A single cysteine sits in a loop beside a leucine-rich patch on our target, a winged helix-turn-helix domain-containing protein from Halomonadaceae. The binder is a 126-residue nanobody, numbered sequentially rather than by an antibody scheme. Every structure and outcome here is computed, with no binding measurements behind it.

Target sequence: VATLDGTVLELPRRELRLLEGLLLHAGNIAPREMLEGRVFSFGDVGSNALEVYVSRLRKRLQGSCLRIRTFRGLGYRLEEVPG

Starting nanobody: QVQLQESGGGLVMTGGSLRLSCAVSGRSLDTLVMAWFRQAPGKEREFVSGMIWKIGITYSADSVKDRFTISRDKTKNTVYLQMNSLKPEDTAVYYCAAVELRGIYISPNAGDYAYWGQGTQVTVSS

Backbone model:
């Protein structure tokens, strides 16, 4: 279960896996390929476009203290929204 | 300089609940990631749950995520682990750990953590 400032985030499985990848990556910028591996399991059928799930998670984070930044050609990073 | 002290462990029956506490002293927690790890006999320390103290975002490992909840009390500088629906495989020494925040992430690797408590035993009986 993921929470933000004490509030439970009710995330569908793929969005939760994406958030996990962003939170758990030691290298700061989470590489696109690593995030794809977390979000799209072996044997998954259907849309595999990572950008769809990034967009959905961004909407879930709207108004919070967190945002997702895109680093074109590299991946994504979860950041605290400036003050 | 940071000191972590766990409490709340003990013996509990399968299906029961415990709440662990980790009191933190020696500095402000605003720049820390706080985490719980556990170590069963003969196994390596395993990430359980973590929190970026300042903003309260948390993450729990898949093996416990529907049963364990990390939380904090800012007035007491204390981190908690609420453990529900306990199973024999949850038996372990539970450790509180901390490290300086570097970006918005919570490391699952014990080697990244600089400060550790002494541990508290949790034993889940059949």
């Amino acid at each position: 279960v993921a929470t933000l400032d004490g509030t439970v985030l009710e995330l569908p499985r793929r969005e939760l896996r994406l958030l996990e990848g962003l939170l758990l990556h030691a290298g700061n910028i989470a590489p696109r390929e690593m995030l794809e591996g977390r979000v799209f399991s072996f044997g998954d059928v259907g849309s595999n476009a990572l950008e769809v799930y990034v967009s959905r998670l961004r909407k879930r984070l709207q108004g919070s203290c967190l945002r997702i930044r895109t680093f074109r050609g590299l991946g994504y990073r979860l950041e605290e929204v400036p003050g | 300089q940071v000191q972590l002290q766990e409490s709340g462990g003990g013996l509990v029956m399968t299906g029961g609940s415990l709440r662990l506490s980790c009191a933190v002293s020696g500095r402000s927690l605003d720049t820390l990631v706080m985490a719980w790890f556990r170590q069963a006999p003969g196994k390596e320390r395993e990430f359980v749950s973590g929190m970026i103290w300042k903003i309260g975002i948390t993450y729990s490992a898949d093996s416990v995520k529907d049963r364990f909840t990390i939380s904090r009390d800012k007035t007491k500088n204390t981190v908690y682990l609420q453990m529900n629906s306990l199973k024999p495989e949850d038996t372990a020494v539970y450790y509180c750990a901390a490290v300086e925040l570097r970006g918005i992430y919570i490391s699952p690797n014990a080697g990244d953590y600089a400060y550790w408590g002494q541990g508290t035993q949790v034993t889940v009986s059949s």

The nanobody's CDR2 runs along the target's T3 and D5 and reaches that cysteine, C65. Its CDR3 covers target L23 through A26 and extends to L66, L78, E79 and E80. Each mutant is built from the best design so far and compared with it.

## Mutant 1: P108→F

Problem: P108, in the binder's CDR3, rests against target L24. After P108→F, does the nanobody bind more or less avidly?

Solution: Less avidly, the prediction suggests. No reliable pose emerges, perhaps because a broad, rigid ring fits poorly beside L24.

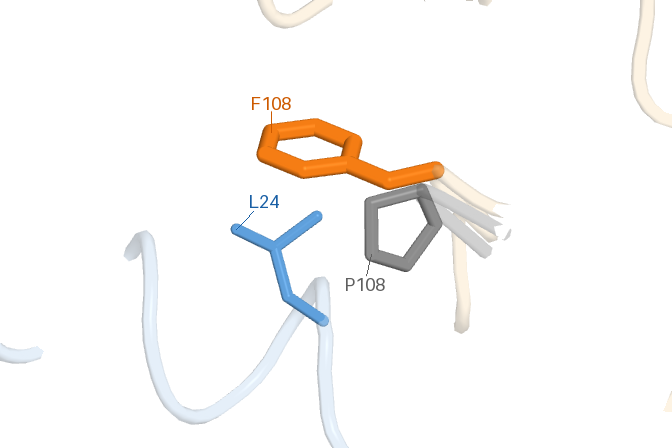
P108→F beside target L24, with the old side chain gray, the new one orange and target residues blue. Here and below, any dashes link polar atoms that lie close in one sampled model; the description keeps to bonds found in a majority of the models.

## Mutant 2: I55→V

Problem: Binder I55 touches target C65 and L66 and forms a backbone hydrogen bond with D5. After I55→V, how well does the nanobody bind?

Solution: Less well, by prediction. Valine is only a carbon smaller, yet the complex becomes uncertain, leaving no contacts to explain why.

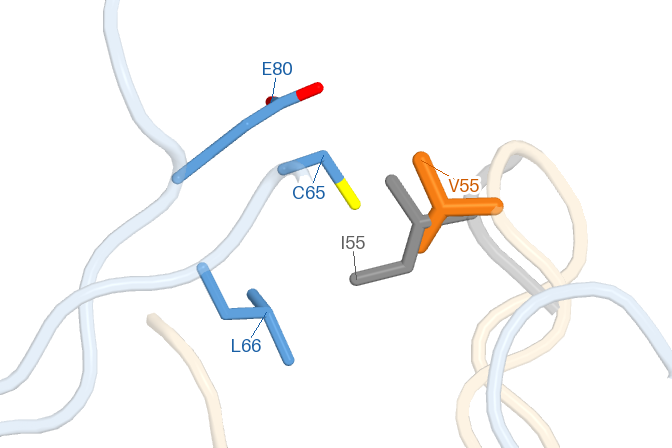
I55→V, overlaid on the earlier pose, with target C65, L66 and E80.

## Mutant 3: P108→L

Problem: Return to binder P108 and its contact with target L24. How does P108→L compare with the best design so far?

Solution: It is predicted to outperform it by a wide margin, and is carried forward. L108 still meets L24, and a flexible aliphatic chain may nestle there better than either ring. Elsewhere, binder D62 loses its salt bridge with target R17, while the like-charge pairings of binder D62 with target E20 and binder K65 with target R17 disappear.

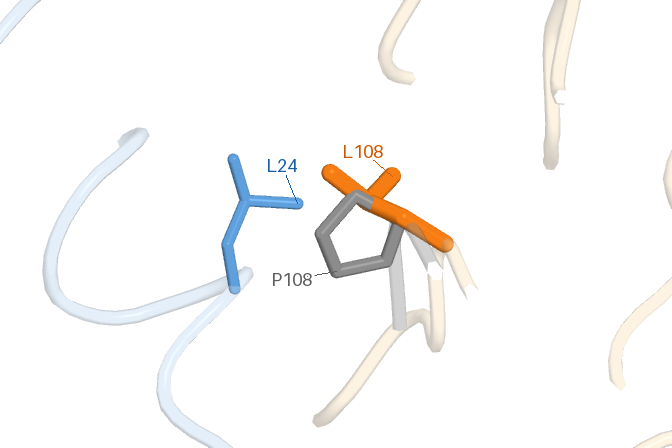
P108→L beside target L24.

## Mutant 4: Y59→A

Problem: Binder Y59 lies against E20 and L24 on a target helix. Does Y59→A make binding more or less avid?

Solution: Much less avid, in the model. A59 touches target L23 and L24 but not E20, and binder Y105 slips off target L24 and H25. A methyl group probably cannot cover the surface the ring did.

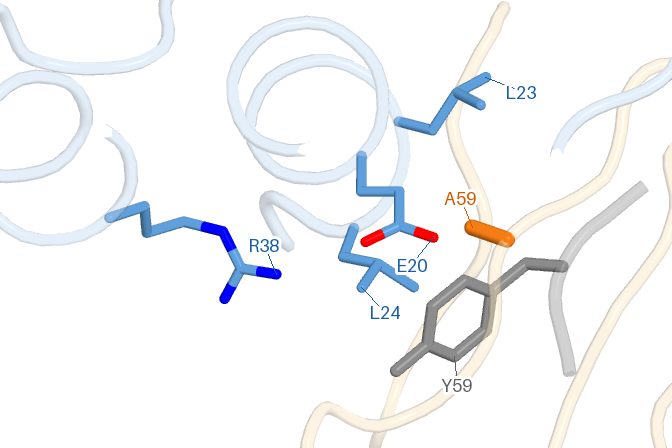
Y59→A with target E20, L23, L24 and R38.

## Mutant 5: I55→V with L108

Problem: Binder I55 still contacts target D5, C65 and L66. With L108 in place, how well does the I55→V mutant bind?

Solution: Far less well than the best design so far, by prediction. Again the pose is unreliable, so L108 does not make this substitution tolerable.

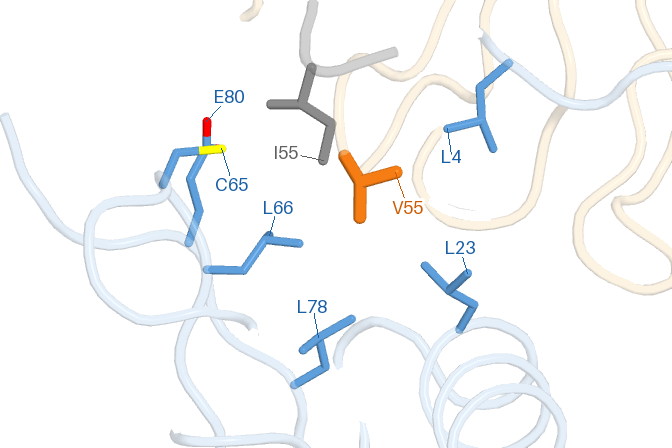
I55→V with target L4, L23, C65, L66, L78 and E80.

## Mutant 6: I104→F, Y105→I, L108→M

Problem: Binder I104 touches target L66, L78 and E79, Y105 covers L24, H25 and A26, and L108 meets L24. How does combining I104→F, Y105→I and L108→M affect the design?

Solution: It is expected to underperform badly, and has no dependable pose. All the new residues are hydrophobic, suggesting that shape matters too, but none can be blamed individually.

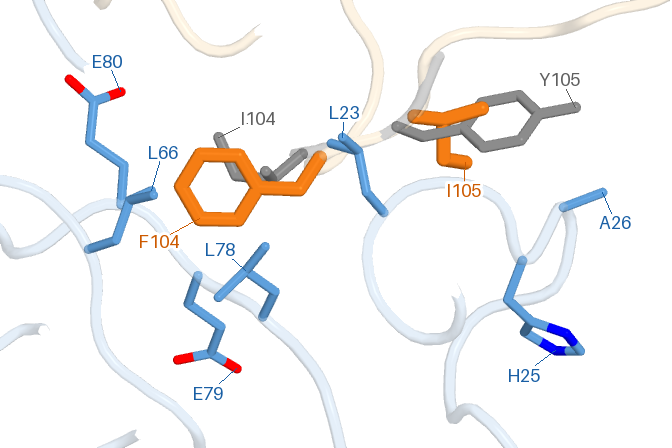
I104→F and Y105→I, overlaid on the earlier pose, with target L23, H25, A26, L66, L78, E79 and E80.

## Mutant 7: Y105→H

Problem: Binder Y105 spreads across target L24, H25 and A26. After Y105→H, is binding more or less avid?

Solution: Far less avid, the calculation indicates, with no trustworthy placement. Histidine's smaller, more polar ring may be a poor cover for this largely nonpolar spot.

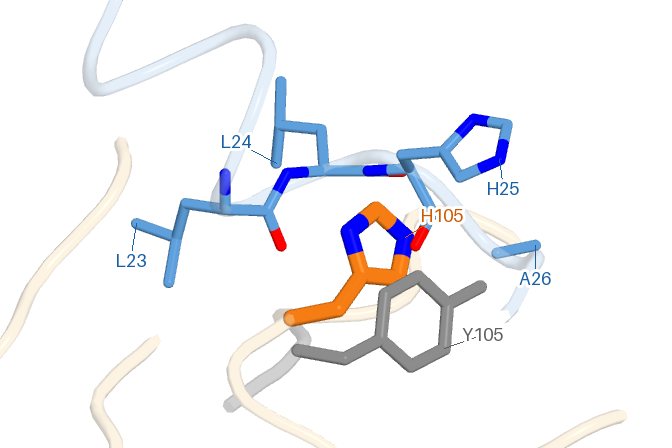
Y105→H, overlaid on the earlier pose, with target L23, L24, H25 and A26.

## Mutant 8: I55→M, G56→Y, I104→P

Problem: Binder I55 sits against target C65 and L66, G56 grazes T3 through G6, and I104 meets L66, L78 and E79. After I55→M, G56→Y and I104→P, how well does the nanobody bind?

Solution: Much less well, as modelled. M55 trades target L66 for E80, Y56 lies on D5 and G6 and hydrogen-bonds to T3 through the backbone, and P104 keeps the old partners. Binder T58 loses its backbone bond with target T3, and binder R72 its salt bridge with D5. Disturbed strand pairing may be the cost, though no substitution is isolated.

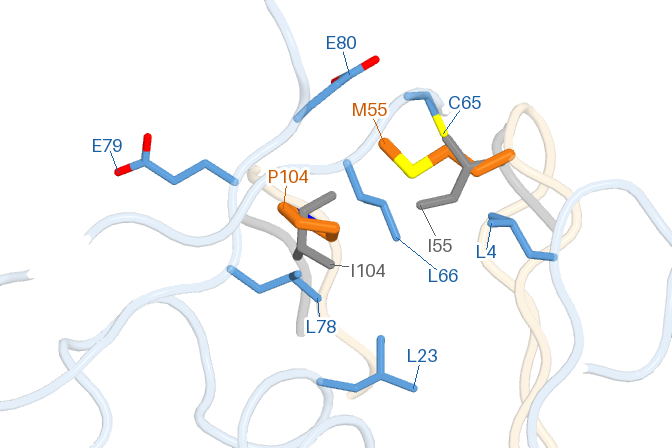
I104→P and I55→M with target L4, L23, C65, L66, L78, E79 and E80.

## Mutant 9: I55→H, T58→L, I104→E

Problem: Binder I55 and I104 both touch target L66, while T58 hydrogen-bonds to target T3. How do I55→H, T58→L and I104→E fare together?

Solution: The mutant is predicted to fall far behind, and cannot be placed with confidence. Polar groups near the target's leucines, a negative charge near its E79 and the missing hydroxyl could each contribute.

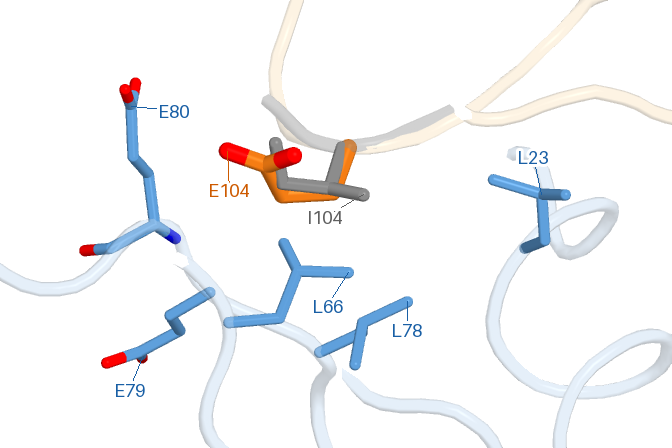
I104→E, overlaid on the earlier pose, with target L23, L66, L78, E79 and E80.

## Mutant 10: Y59→I

Problem: Binder Y59 contacts target E20 and L24. Does Y59→I raise or lower avidity?

Solution: It lowers the predicted avidity. I59 keeps both partners and adds target L23, but binder I106 stops packing against L23 and binder D62 approaches the like-charged E20. New hydrogen bonds to target V1 and T3 apparently do not compensate for losing the tyrosine.

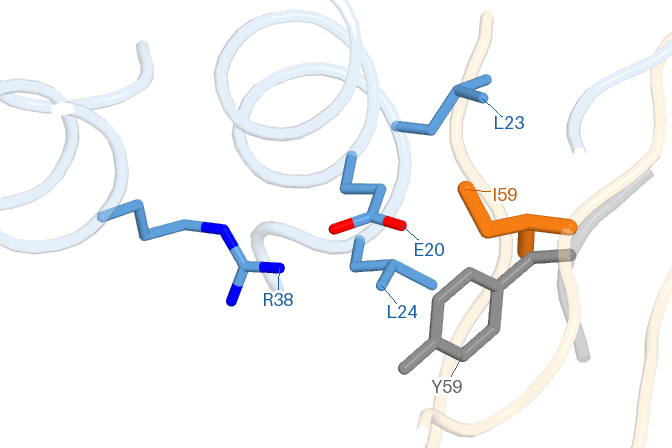
Y59→I with target E20, L23, L24 and R38.

## Mutant 11: T58→I

Problem: Binder T58 pairs with target T3 backbone to backbone, with further hydrogen bonding besides. After T58→I, how well does the nanobody bind?

Solution: Far less well, the model suggests, and the pose is uncertain. Isoleucine keeps threonine's branching but lacks its hydroxyl, which probably helps secure the strand pairing.

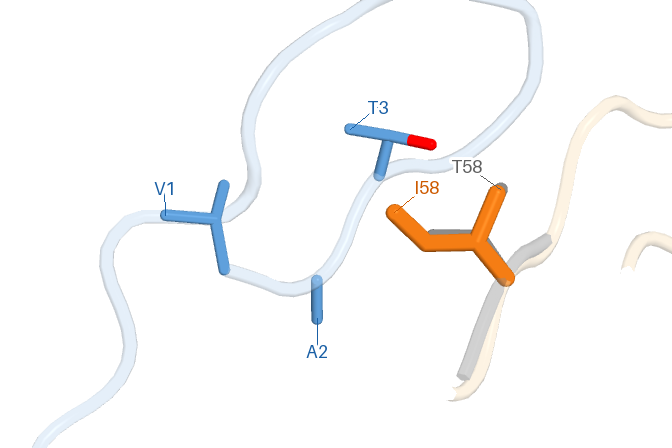
T58→I, overlaid on the earlier pose, with target V1, A2 and T3.

## Mutant 12: Y59→M

Problem: Consider binder Y59 again, against target E20 and L24. How does Y59→M compare with the best design so far?

Solution: It is computed to underperform by a long way. M59 makes the same contacts as I59, so these do not explain the larger drop. With alanine, isoleucine and methionine all trailing, this spot seems to prefer tyrosine's flat ring, its hydroxyl, or both.

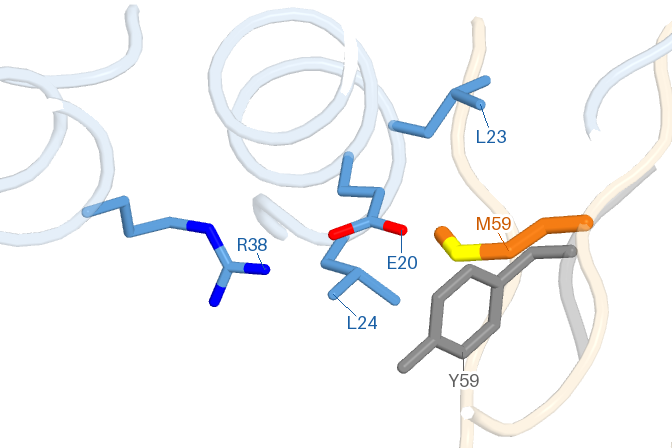
Y59→M with target E20, L23, L24 and R38.

## Mutant 13: I52→V, I57→F, I106→V

Problem: Binder I52 brushes target L23, I57 meets L4, L19 and L23, and I106 both rests on L23 and bonds to its backbone. After I52→V, I57→F and I106→V, is binding more or less avid?

Solution: Much less avid, by prediction, with no credible pose. Reshaping all these neighbors of L23 at once may spoil a close fit, but their separate effects are unknown.

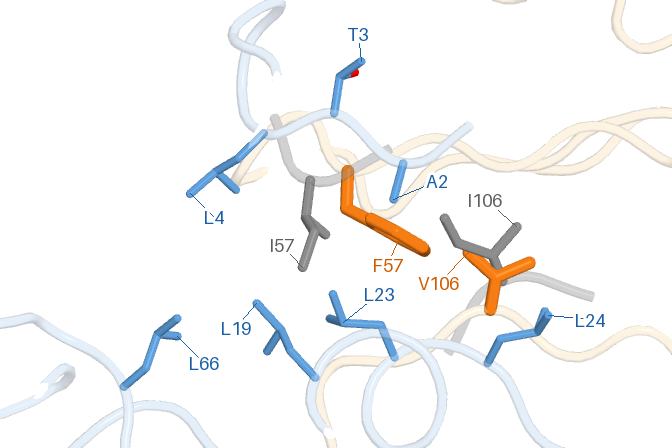
I57→F and I106→V with target A2, T3, L4, L19, L23, L24 and L66.

## Mutant 14: G56→R, Y59→N, I104→R

Problem: Binder G56 skims the target around D5, Y59 touches E20 and L24, and I104 touches L66, L78 and E79. After G56→R, Y59→N and I104→R, how well does the nanobody bind?

Solution: Far less well, in the calculation, which settles on no firm pose. Losing Y59 has been costly before, and a charge at 104 may suit the leucines poorly. This says little about G56→R itself.

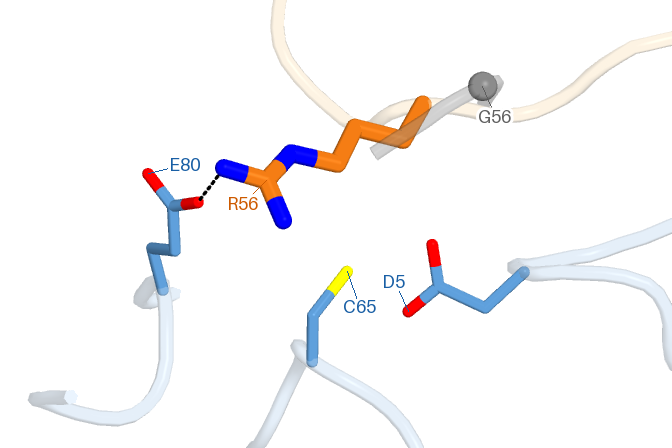
G56→R with target D5, C65 and E80.

## Mutant 15: I55→V, G56→R, Y105→F

Problem: Binder I55 contacts target D5, C65 and L66, G56 makes only glancing contact near D5, and Y105 covers L24, H25 and A26. How do I55→V, G56→R and Y105→F fare together?

Solution: The mutant is predicted to outperform the best design so far, and all three substitutions are kept. R56 takes over the backbone bond to target D5 from position 55 and the salt bridge from binder R72. V55 touches target C65, L66 and E80, F105 keeps tyrosine's partners, and binder Y59 gains a hydrogen bond to target E20. Since I55→V alone was unfavorable, its companions probably compensate for it or change its setting, though neither is tested alone.

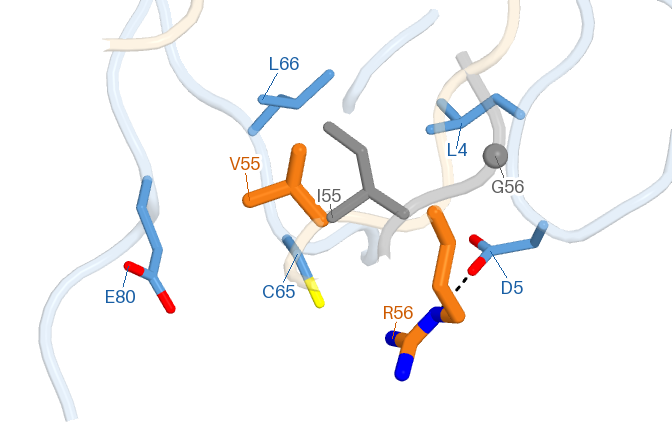
I55→V and G56→R with target L4, D5, C65, L66 and E80.

## Mutant 16: K54→I, R56→S, I104→S

Problem: Binder K54 and R56 form salt bridges with target E80 and D5 respectively, while I104 meets L66, L78 and E79. After K54→I, R56→S and I104→S, is binding more or less avid?

Solution: Far less avid, according to the prediction, and the pose is unresolved. Both positive charges and a hydrophobic side chain vanish together, so any could be responsible.

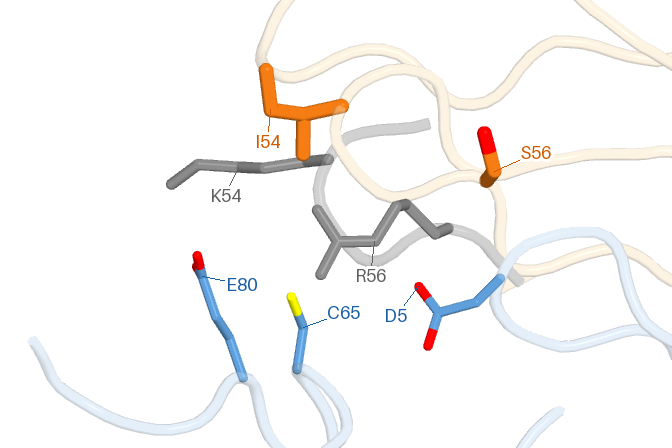
R56→S and K54→I, overlaid on the earlier pose, with target D5, C65 and E80.

## What this target wants

The best design overall is mutant 15, carrying I55→V, G56→R, Y105→F and P108→L. It is predicted to bind far better than the starting nanobody, with a confidently modelled interface.

Final nanobody: QVQLQESGGGLVMTGGSLRLSCAVSGRSLDTLVMAWFRQAPGKEREFVSGMIWKVRITYSADSVKDRFTISRDKTKNTVYLQMNSLKPEDTAVYYCAAVELRGIFISLNAGDYAYWGQGTQVTVSS

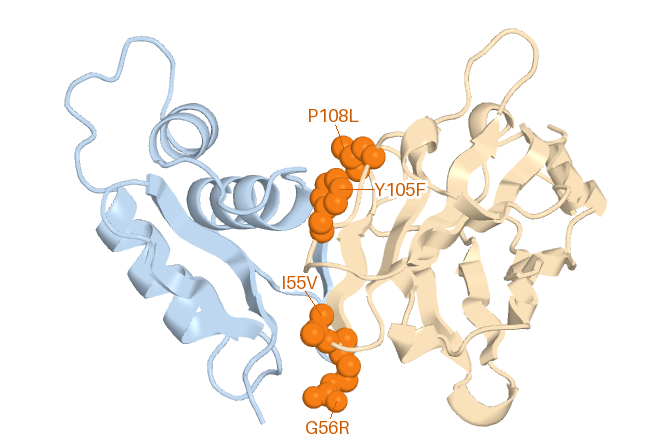
The final complex, with the target pale blue, the binder pale orange and side chains that differ from the start as orange spheres.

The predictions favor closely fitted hydrophobic side chains over the target's leucines. The clearest single gain is binder L108 against target L24. Alongside it, the binder does best with tyrosine at 59 and a six-membered aromatic ring at 105. I57 and I106 cover target L23, while V55 and I104 cover L66, although V55 is favored only together with R56 and F105.

Around that core, the predictions favor keeping the hydrogen bonds of binder T58 with target T3 and of binder I106 with the L23 backbone. The best design also sets binder K54 and R56 against the acidic E80 and D5, though their individual worth is untested.

The substitutions to avoid, on these predictions, are phenylalanine at 108, histidine at 105, isoleucine at 58, small or aliphatic residues at 59, and valine at 55 on its own. Every mutant that replaces I104 also fares poorly, but always with other changes, so keeping it is a reasonable precaution.